Antibody recognition of a disulfide oxidoreductase

A methionine on a helix of the target, a disulfide oxidoreductase, touches both chains of the starting antibody Fv, amid a mix of hydrophobic and charged residues. All structures and effects here come from a prediction model, and real binding may differ.

Target: MENIPKITDDTILADILKHPKASEILAKYKLPCLHCPMSAYEINMLRIGDVAKRYGLDIKGLLEELNKSCR

Starting antibody: VH: EVQLVESGGGLIQPGGSLRLSCSASEFTISDHAMTWVRQAPGKGLEWVSIIFTIEITDYADSVKGRFSISRDDSRNTLYLQMNSLRAEDTAVYYCARVKLSEIGDKPLAALDIWGQGTMVTVSS VL: QSALTQPPSASGSPGQSVTISCTGTRSDIGADNLVSWYQQHPGKAPKLIISENSKRPSGVPARFSGSKSGNRASLTVSGLQTEDEADYYCSSRHANKPSIVFGTGTKVTVL

In silico complex, binder last:
């Protein structure tokens, strides 16, 4: 009985980044530098859907690939 | 000294609009997440809105769609645009700075600098 | 869920200790989220007195201490003084949202 939570647009960025492949996938979708000082301390508060909207990213494609690779 | 000063409060009729300002001294507001918190007379504290350093915003359900948080980095000033005001919005409005966590991956919810507040009264 | 639960009041005599509870859920305090505490005197802005469950900012007297276990946080004011008479609020973050949640508030009276 394993319920691995689905990654949705409400998923906190820090939780996504716990997965080994997440950084590579986020970079493929052109997410801006997550190691820049301006964003580093906010990763525990930001939702991936809001980040994608802010930067105009393909949220559908991103979520599909994250759920394939990081679950 | 590190300081926040709110302004723009006043008496307004239901349905009206107000813009609150929060001027910061001795720190750069764009380096911090910033919040608005309100307190109705005789009541507790209620979170209203947050703006992150990368300008992502969020709001309490009670104000979503009516209030808009923003900042002007050149003026080092935080704003709260309040539209479609209701009697229930009557409160002292505080701006507050989110304290930066020095270590770790744990969520932070501490507000280390508060302004003295500005009163908004929504009444016929 | 709109608020963390606190007792509405607490009291003690000068020199005694008062402990205020702050009870949350698995979605906030119980989700390994940090707790902060604020002191508010009448007519004044809140002031941060405890952050990160138990840390005192510079200038906060050592008689203020905080702890957290499970879904519950506590603020203890030892050596109670008349200036400690105020309202006290806990706060934490919701686990899946950027929202800040405050406690219902506790009025501390010094007898």
């Amino acid at each position: 009985m394993e319920n691995i939570p689905k990654i949705t647009d409400d998923t906190i960025l820090a939780d996504i980044l716990k997965h080994p492949k997440a950084s590579e996938i986020l970079a493929k979708y052109k997410l801006p530098c997550l190691h820049c000082p301006m964003s580093a301390y906010e990763i525990n508060m930001l939702r991936i859907g809001d980040v994608a909207k802010r930067y105009g990213l393909d949220i559908k494609g991103l979520l599909e690939e994250l759920n394939k690779s990081c679950r | 000294e590190v300081q926040l000063v709110e302004s723009g409060g006043g008496l307004i009729q239901p349905g009206g609009s107000l813009r609150l300002s929060c001027s910061a001294s001795e720190f750069t507001i764009s380096d911090h997440a910033m919040t608005w918190v309100r307190q109705a007379p005789g009541k507790g504290l209620e979170w209203v809105s947050i703006i992150f350093t990368i300008e992502i915003t969020d709001y309490a359900d009670s104000v979503k769609g009516r209030f808009s948080i923003s900042r002007d980095d050149s003026r080092n000033t935080l704003y709260l645009q309040m539209n479609s005001l209701r009697a229930e919005d009557t409160a002292v409005y505080y701006c507050a700075r989110v304290k930066l966590s020095e270590i770790g991956d744990k969520p932070l919810a501490a507000l280390d600098i508060w302004g003295q507040g500005t009163m908004v009264t929504v009444s016929s | 869920q709109s608020a963390l639960t606190q007792p509405p009041s607490a009291s003690g005599s000068p020199g005694q200790s008062v402990t205020i509870s702050c009870t949350g859920t698995r979605s906030d305090i119980g989700a390994d989220n940090l707790v902060s505490w604020y002191q508010q005197h009448p007519g004044k802005a809140p002031k941060l007195i405890i952050s990160e469950n138990s840390k005192r900012p510079s200038g906060v007297p050592a008689r203020f201490s905080g702890s957290k276990s499970g879904n519950r946080a506590s603020l203890t004011v030892s050596g109670l003084q008349t200036e400690d008479e105020a309202d006290y609020y806990c706060s934490s973050r919701h686990a899946n949202k950027p929202s800040i949640v405050f406690g219902t508030g506790t009025k501390v009276t010094v007898l």

Numbering runs sequentially along each chain. Antibody residues are marked heavy-chain or light-chain, and unmarked residues are the target's. Each step mutates the baseline, the best design so far.

Step 1 is heavy-chain Asp105Gly/Leu108Phe, in CDR-H3. The aspartate makes a backbone hydrogen bond with Asn44, while the leucine has no steady contact. The pair is predicted to be harmless, and the baseline stays. The glycine only grazes Asn44 and the phenylalanine Met45, but new packing nearby on Tyr41 and Glu42 may offset the lost bond.

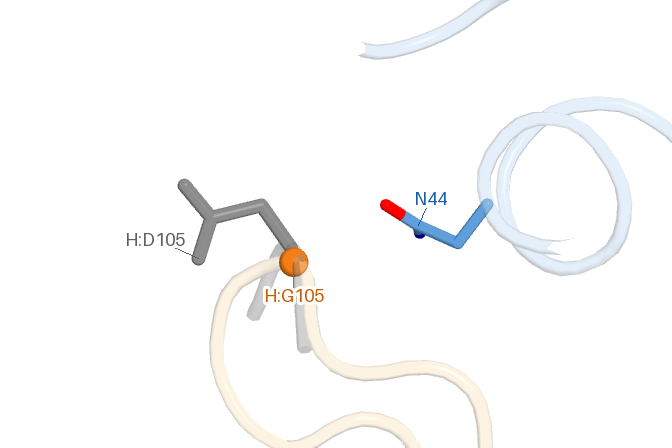
Heavy-chain Asp105Gly near Asn44, with the old side chain gray, the new residue orange and the target blue. The close-ups each come from a single predicted structure, whose polar contacts are dashed; the text follows the consensus of the predictions, so the two can differ.

Step 2 is light-chain Asn96Arg/Pro98Tyr, in CDR-L3. The asparagine has a backbone hydrogen bond with Arg47, and the proline just brushes Met45 and Arg47. The change is predicted to strengthen binding and becomes the baseline. The arginine keeps the backbone bond, while the tyrosine packs against Leu46, Arg47 and Asp50 and hydrogen bonds to Asp50 and the Arg47 backbone. A large ring with a polar tip plausibly suits this mixed surface, although light-chain Arg93 loses its bond to Asn44.

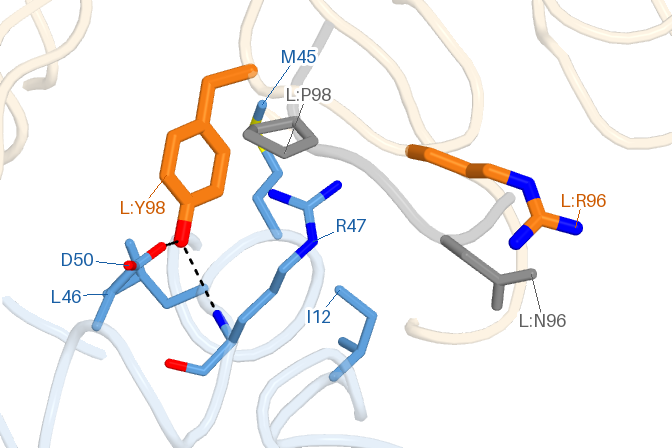
Light-chain Asn96Arg/Pro98Tyr beside Met45, Leu46, Arg47 and Asp50.

Step 3 is heavy-chain Ser101Arg/light-chain Tyr98Asn. The serine grazes Tyr41, and the tyrosine spans Leu46, Arg47 and Asp50. This variant ranks worse. The arginine finds no steady partner, and the asparagine retains only a hydrogen bond to Asp50, suggesting that this bond cannot stand in for the ring's packing.

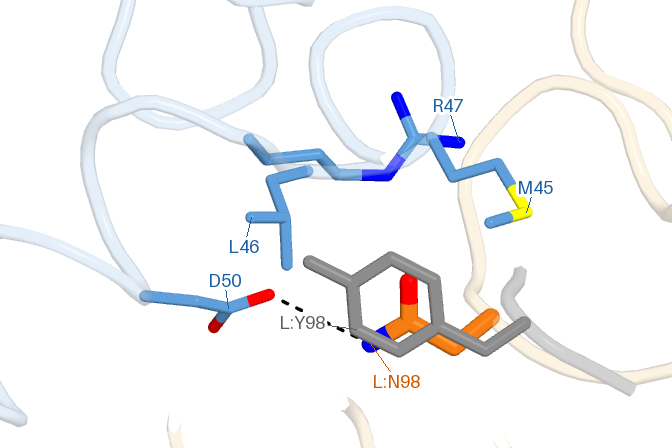
Light-chain Tyr98Asn beside Leu46, Arg47 and Asp50.

Step 4, light-chain Arg96Tyr/Lys97Tyr, replaces an arginine bonded through its backbone to Arg47 and a lysine that hardly reaches it. The ranking is about the same, so the baseline stands. The tyrosines reproduce both contacts, as is reasonable when the bond needs no particular side chain.

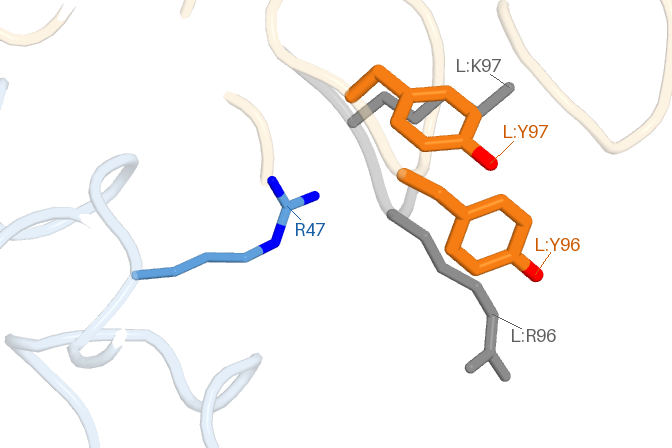
Light-chain Arg96Tyr/Lys97Tyr near Arg47.

Step 5 is heavy-chain Glu55Gly/light-chain Arg96Ser. The glutamate, in CDR-H2, forms a salt bridge with Arg54, and the arginine has its backbone bond with Arg47. Predicted binding is essentially unchanged, and neither mutation is kept. Serine preserves the backbone bond, while glycine gives up the salt bridge, which may be worth little when competing with water.

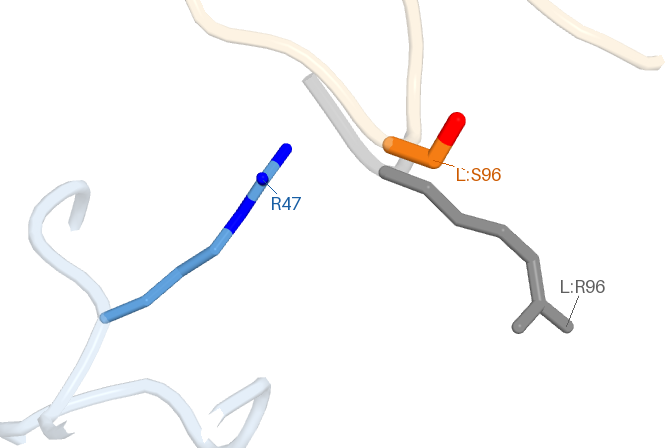
Light-chain Arg96Ser near Arg47.

Step 6, heavy-chain Glu55Asp/Glu102Gln, alters that same salt-bridging glutamate and a CDR-H3 glutamate without steady contacts. The result ranks level with the baseline, which stays. Aspartate maintains the bridge, and glutamine packs and hydrogen bonds with Asn44. That gain may be canceled as heavy-chain Thr53 loses its bond to the Met38 backbone.

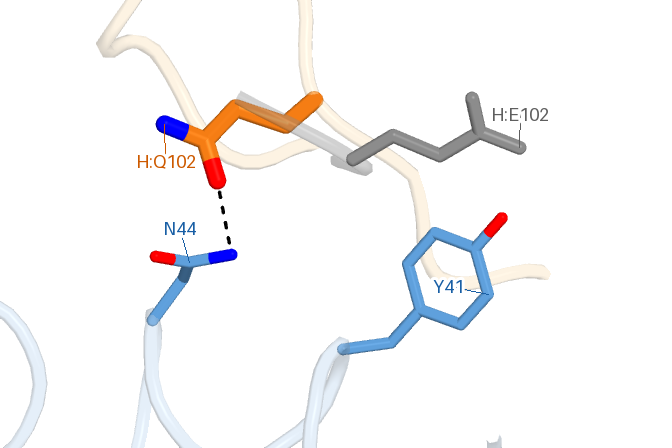
Heavy-chain Glu102Gln beside Tyr41 and Asn44.

Step 7 is heavy-chain Phe52Asn/light-chain Tyr98Ala. The phenylalanine, in CDR-H2, rests on Glu42, Met45 and Leu46, and the tyrosine covers Leu46, Arg47 and Asp50. The mutations are predicted to destabilize the complex severely. The model cannot place the antibody reliably, so no new contacts can be read. Removing both rings probably strips too much cover from around Leu46.

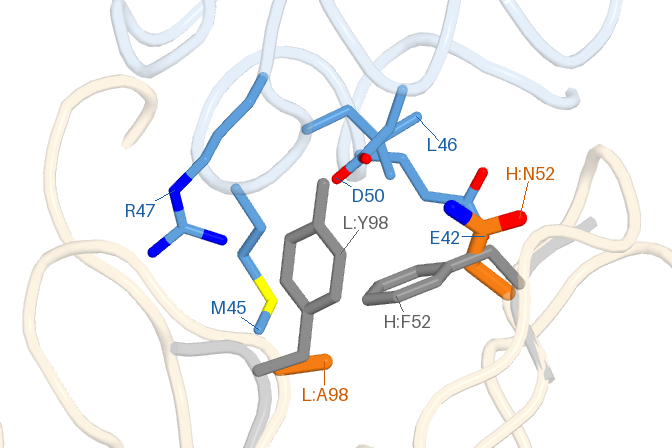
Heavy-chain Phe52Asn/light-chain Tyr98Ala, laid onto the earlier pose beside Glu42, Met45, Leu46, Arg47 and Asp50.

Step 8, heavy-chain Phe52Tyr/light-chain Arg93Leu, changes the same phenylalanine and an arginine lying close to the like-charged Arg47. It is predicted to weaken binding. The leucine removes that repulsion and packs on Met45, but the tyrosine, while still touching Glu42 and Met45, loses Leu46. Its hydroxyl may fit poorly here, though either mutation could be responsible.

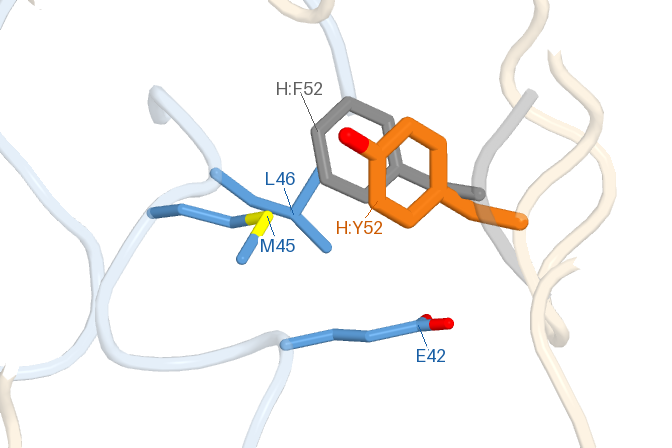
Heavy-chain Phe52Tyr beside Glu42, Met45 and Leu46.

Step 9 is heavy-chain Ile54Leu/Glu55Gly. The isoleucine packs against Leu46 and Tyr55 and has a backbone bond with Arg54, the glutamate's salt-bridge partner. The pair is predicted to be helpful and is carried forward. Leucine contacts Pro32, Ser39 and Leu46 and makes backbone hydrogen bonds with Glu42 and Tyr55. Glycine takes over the backbone bond with Arg54, and heavy-chain Asp31 now meets Met38. Leucine's branching farther from the backbone, together with glycine's flexibility, may let the loop settle more closely.

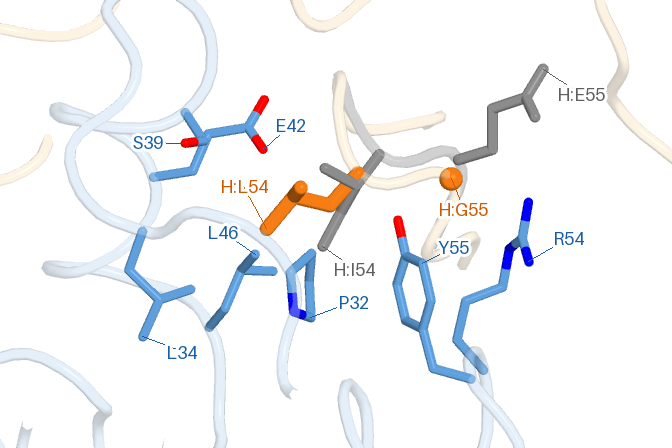
Heavy-chain Ile54Leu/Glu55Gly among Pro32, Ser39, Glu42, Leu46, Arg54 and Tyr55.

Step 10 is heavy-chain Ser101Val/light-chain Tyr98Leu. The serine skims Tyr41, while the tyrosine packs on Leu46 and Asp50 and bonds to Asp50 and the Arg47 backbone. The design ranks far worse. Valine makes no steady contact, and leucine packs on Met45 and Leu46 without hydrogen bonding. Hydrophobic bulk alone seems insufficient beside Asp50.

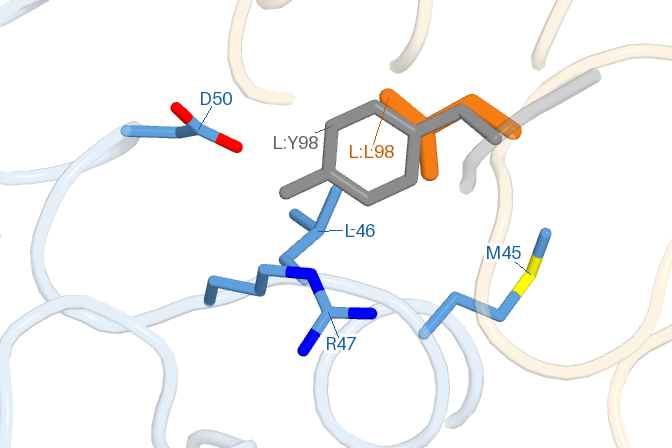
Light-chain Tyr98Leu beside Met45, Leu46, Arg47 and Asp50.

Step 11 is heavy-chain Glu102Lys/Leu108Gly/Ala109Val with light-chain His94Asn. Only the glutamate has a steady contact, now packing on Tyr41. Together they are predicted to stabilize the complex, and all four enter the baseline. Lysine lies against Tyr41 and Asn44 and hydrogen bonds to the latter, valine reaches Met45, and the other two remain out of contact. A long chain with a polar end and added hydrophobic bulk plausibly suit this helix, but no single mutation can be credited.

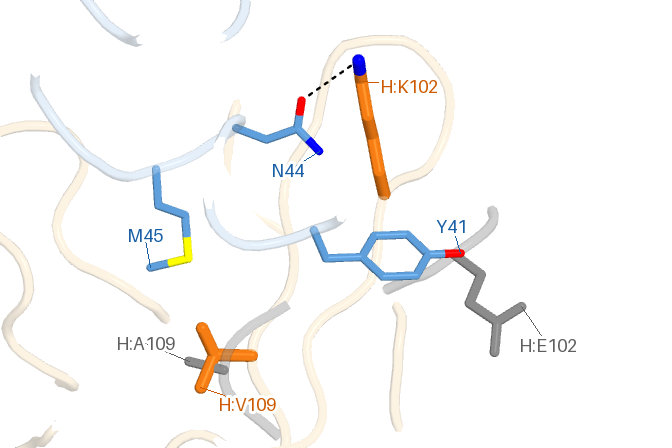
Heavy-chain Glu102Lys/Ala109Val near Tyr41, Asn44 and Met45, with the old antibody laid onto the new pose.

Step 12, heavy-chain Ser101Thr/light-chain Tyr98Pro, again replaces the serine near Tyr41 and the tyrosine on Leu46, Arg47 and Asp50. It is predicted to be harmful. Threonine barely reaches Tyr41 and proline barely reaches Arg47. Heavy-chain Asp58 gains a salt bridge with Arg47 but also approaches the like-charged Asp50, apparently a poor exchange for the ring.

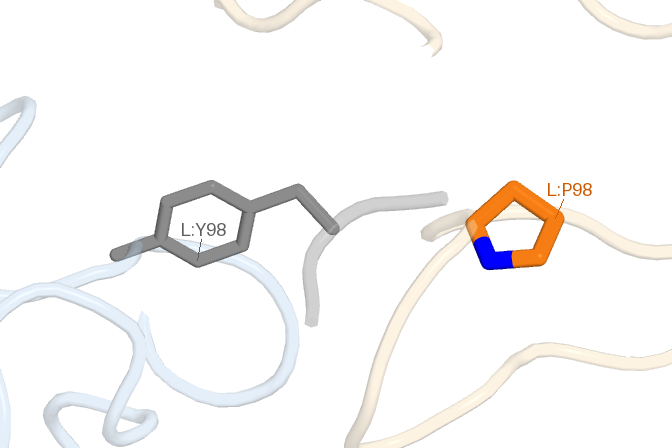
Light-chain Tyr98Pro, with the old antibody laid onto the new pose and no target residue near enough to draw.

Step 13 is heavy-chain Leu54Ile/Ser101Thr with light-chain Ala31Asp/Tyr98Pro. The leucine packs on Pro32, Ser39 and Leu46, the serine and tyrosine sit as before, and the alanine has no steady contact. Binding is predicted to weaken greatly. Isoleucine makes only a backbone bond with Arg54, proline touches Met45 and Arg47 without hydrogen bonds, and the other two find no partner. Loosening CDR-H2 and CDR-L3 together probably compounds the loss.

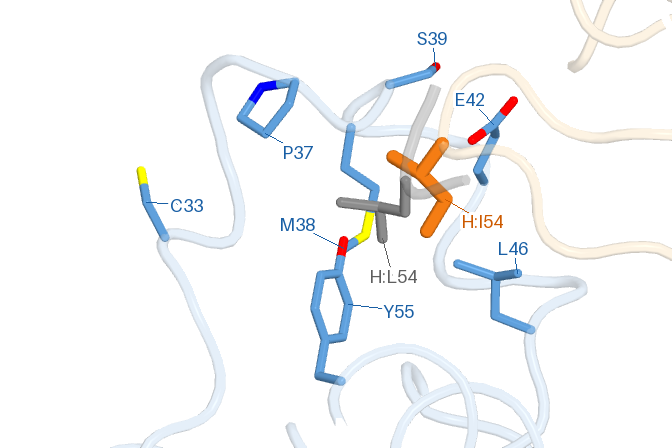
Heavy-chain Leu54Ile near Pro37, Met38, Ser39, Glu42, Leu46 and Tyr55.

Step 14, heavy-chain Leu54Ile/Leu100Phe, changes that same CDR-H2 leucine and a CDR-H3 leucine resting on Tyr41, Glu42 and Met45. This pair ranks worse. Phenylalanine keeps the same partners, whereas isoleucine packs on Pro37, Met38, Leu46 and Tyr55 and bonds with Arg54 instead of Glu42 and Tyr55. The altered CDR-H2 fit is the likelier cause, although it is not tested alone.

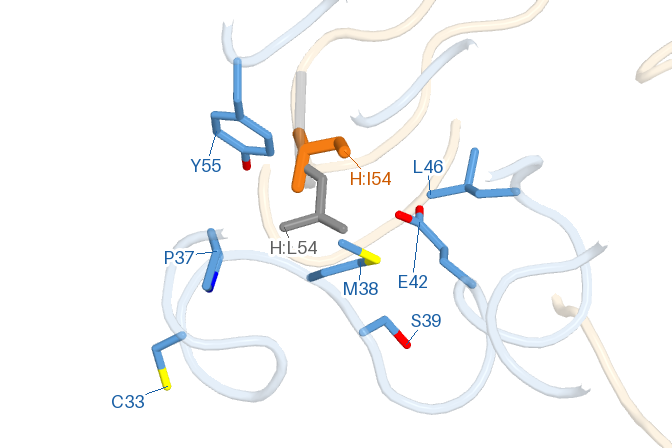
Heavy-chain Leu54Ile among Pro37, Met38, Glu42, Leu46 and Tyr55.

Step 15 is heavy-chain Phe52Val/Thr53Pro/Leu100Ile/Lys102Leu. The phenylalanine and leucine share Glu42 and Met45, the threonine hydrogen bonds to Glu42 and the Met38 backbone, and the lysine holds Tyr41 and Asn44. The set is predicted to be very harmful, and no trustworthy pose emerges. Proline lacks both a hydroxyl and a backbone NH, so lost hydrogen bonding may add to the loss of the ring.

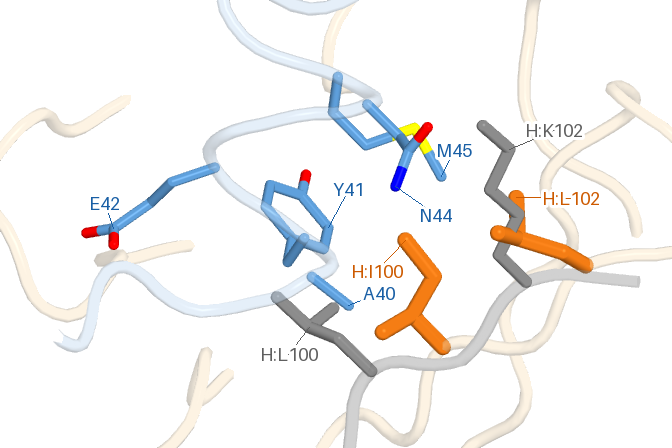
Heavy-chain Leu100Ile/Lys102Leu near Tyr41, Glu42, Asn44 and Met45.

The best design combines steps 2, 9 and 11. It ranks far better than the start and has a confidently predicted interface.

Final antibody: VH: EVQLVESGGGLIQPGGSLRLSCSASEFTISDHAMTWVRQAPGKGLEWVSIIFTLGITDYADSVKGRFSISRDDSRNTLYLQMNSLRAEDTAVYYCARVKLSKIGDKPGVALDIWGQGTMVTVSS VL: QSALTQPPSASGSPGQSVTISCTGTRSDIGADNLVSWYQQHPGKAPKLIISENSKRPSGVPARFSGSKSGNRASLTVSGLQTEDEADYYCSSRNARKYSIVFGTGTKVTVL

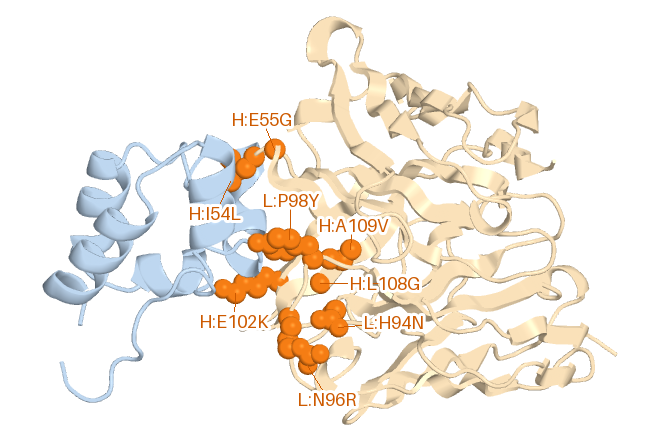
The final complex, with the target pale blue, the antibody pale orange and side chains that differ from the start as orange spheres.

For this target, the predictions favor hydrophobic cover over Met45 and Leu46, from heavy-chain Phe52, Leu54, Ile56, Leu100 and Val109. Around it they favor hydrogen-bonding side chains: heavy-chain Thr53 at Glu42, the long heavy-chain Lys102 at Asn44, and light-chain Tyr98, which both packs and bonds near Asp50. Light-chain position 96 accepts varied side chains, and heavy-chain position 55 can be glycine, without a salt bridge to Arg54. The changes to avoid, with the caveat that each comes alongside other mutations, are replacing heavy-chain Phe52 or light-chain Tyr98 and returning heavy-chain Leu54 to isoleucine.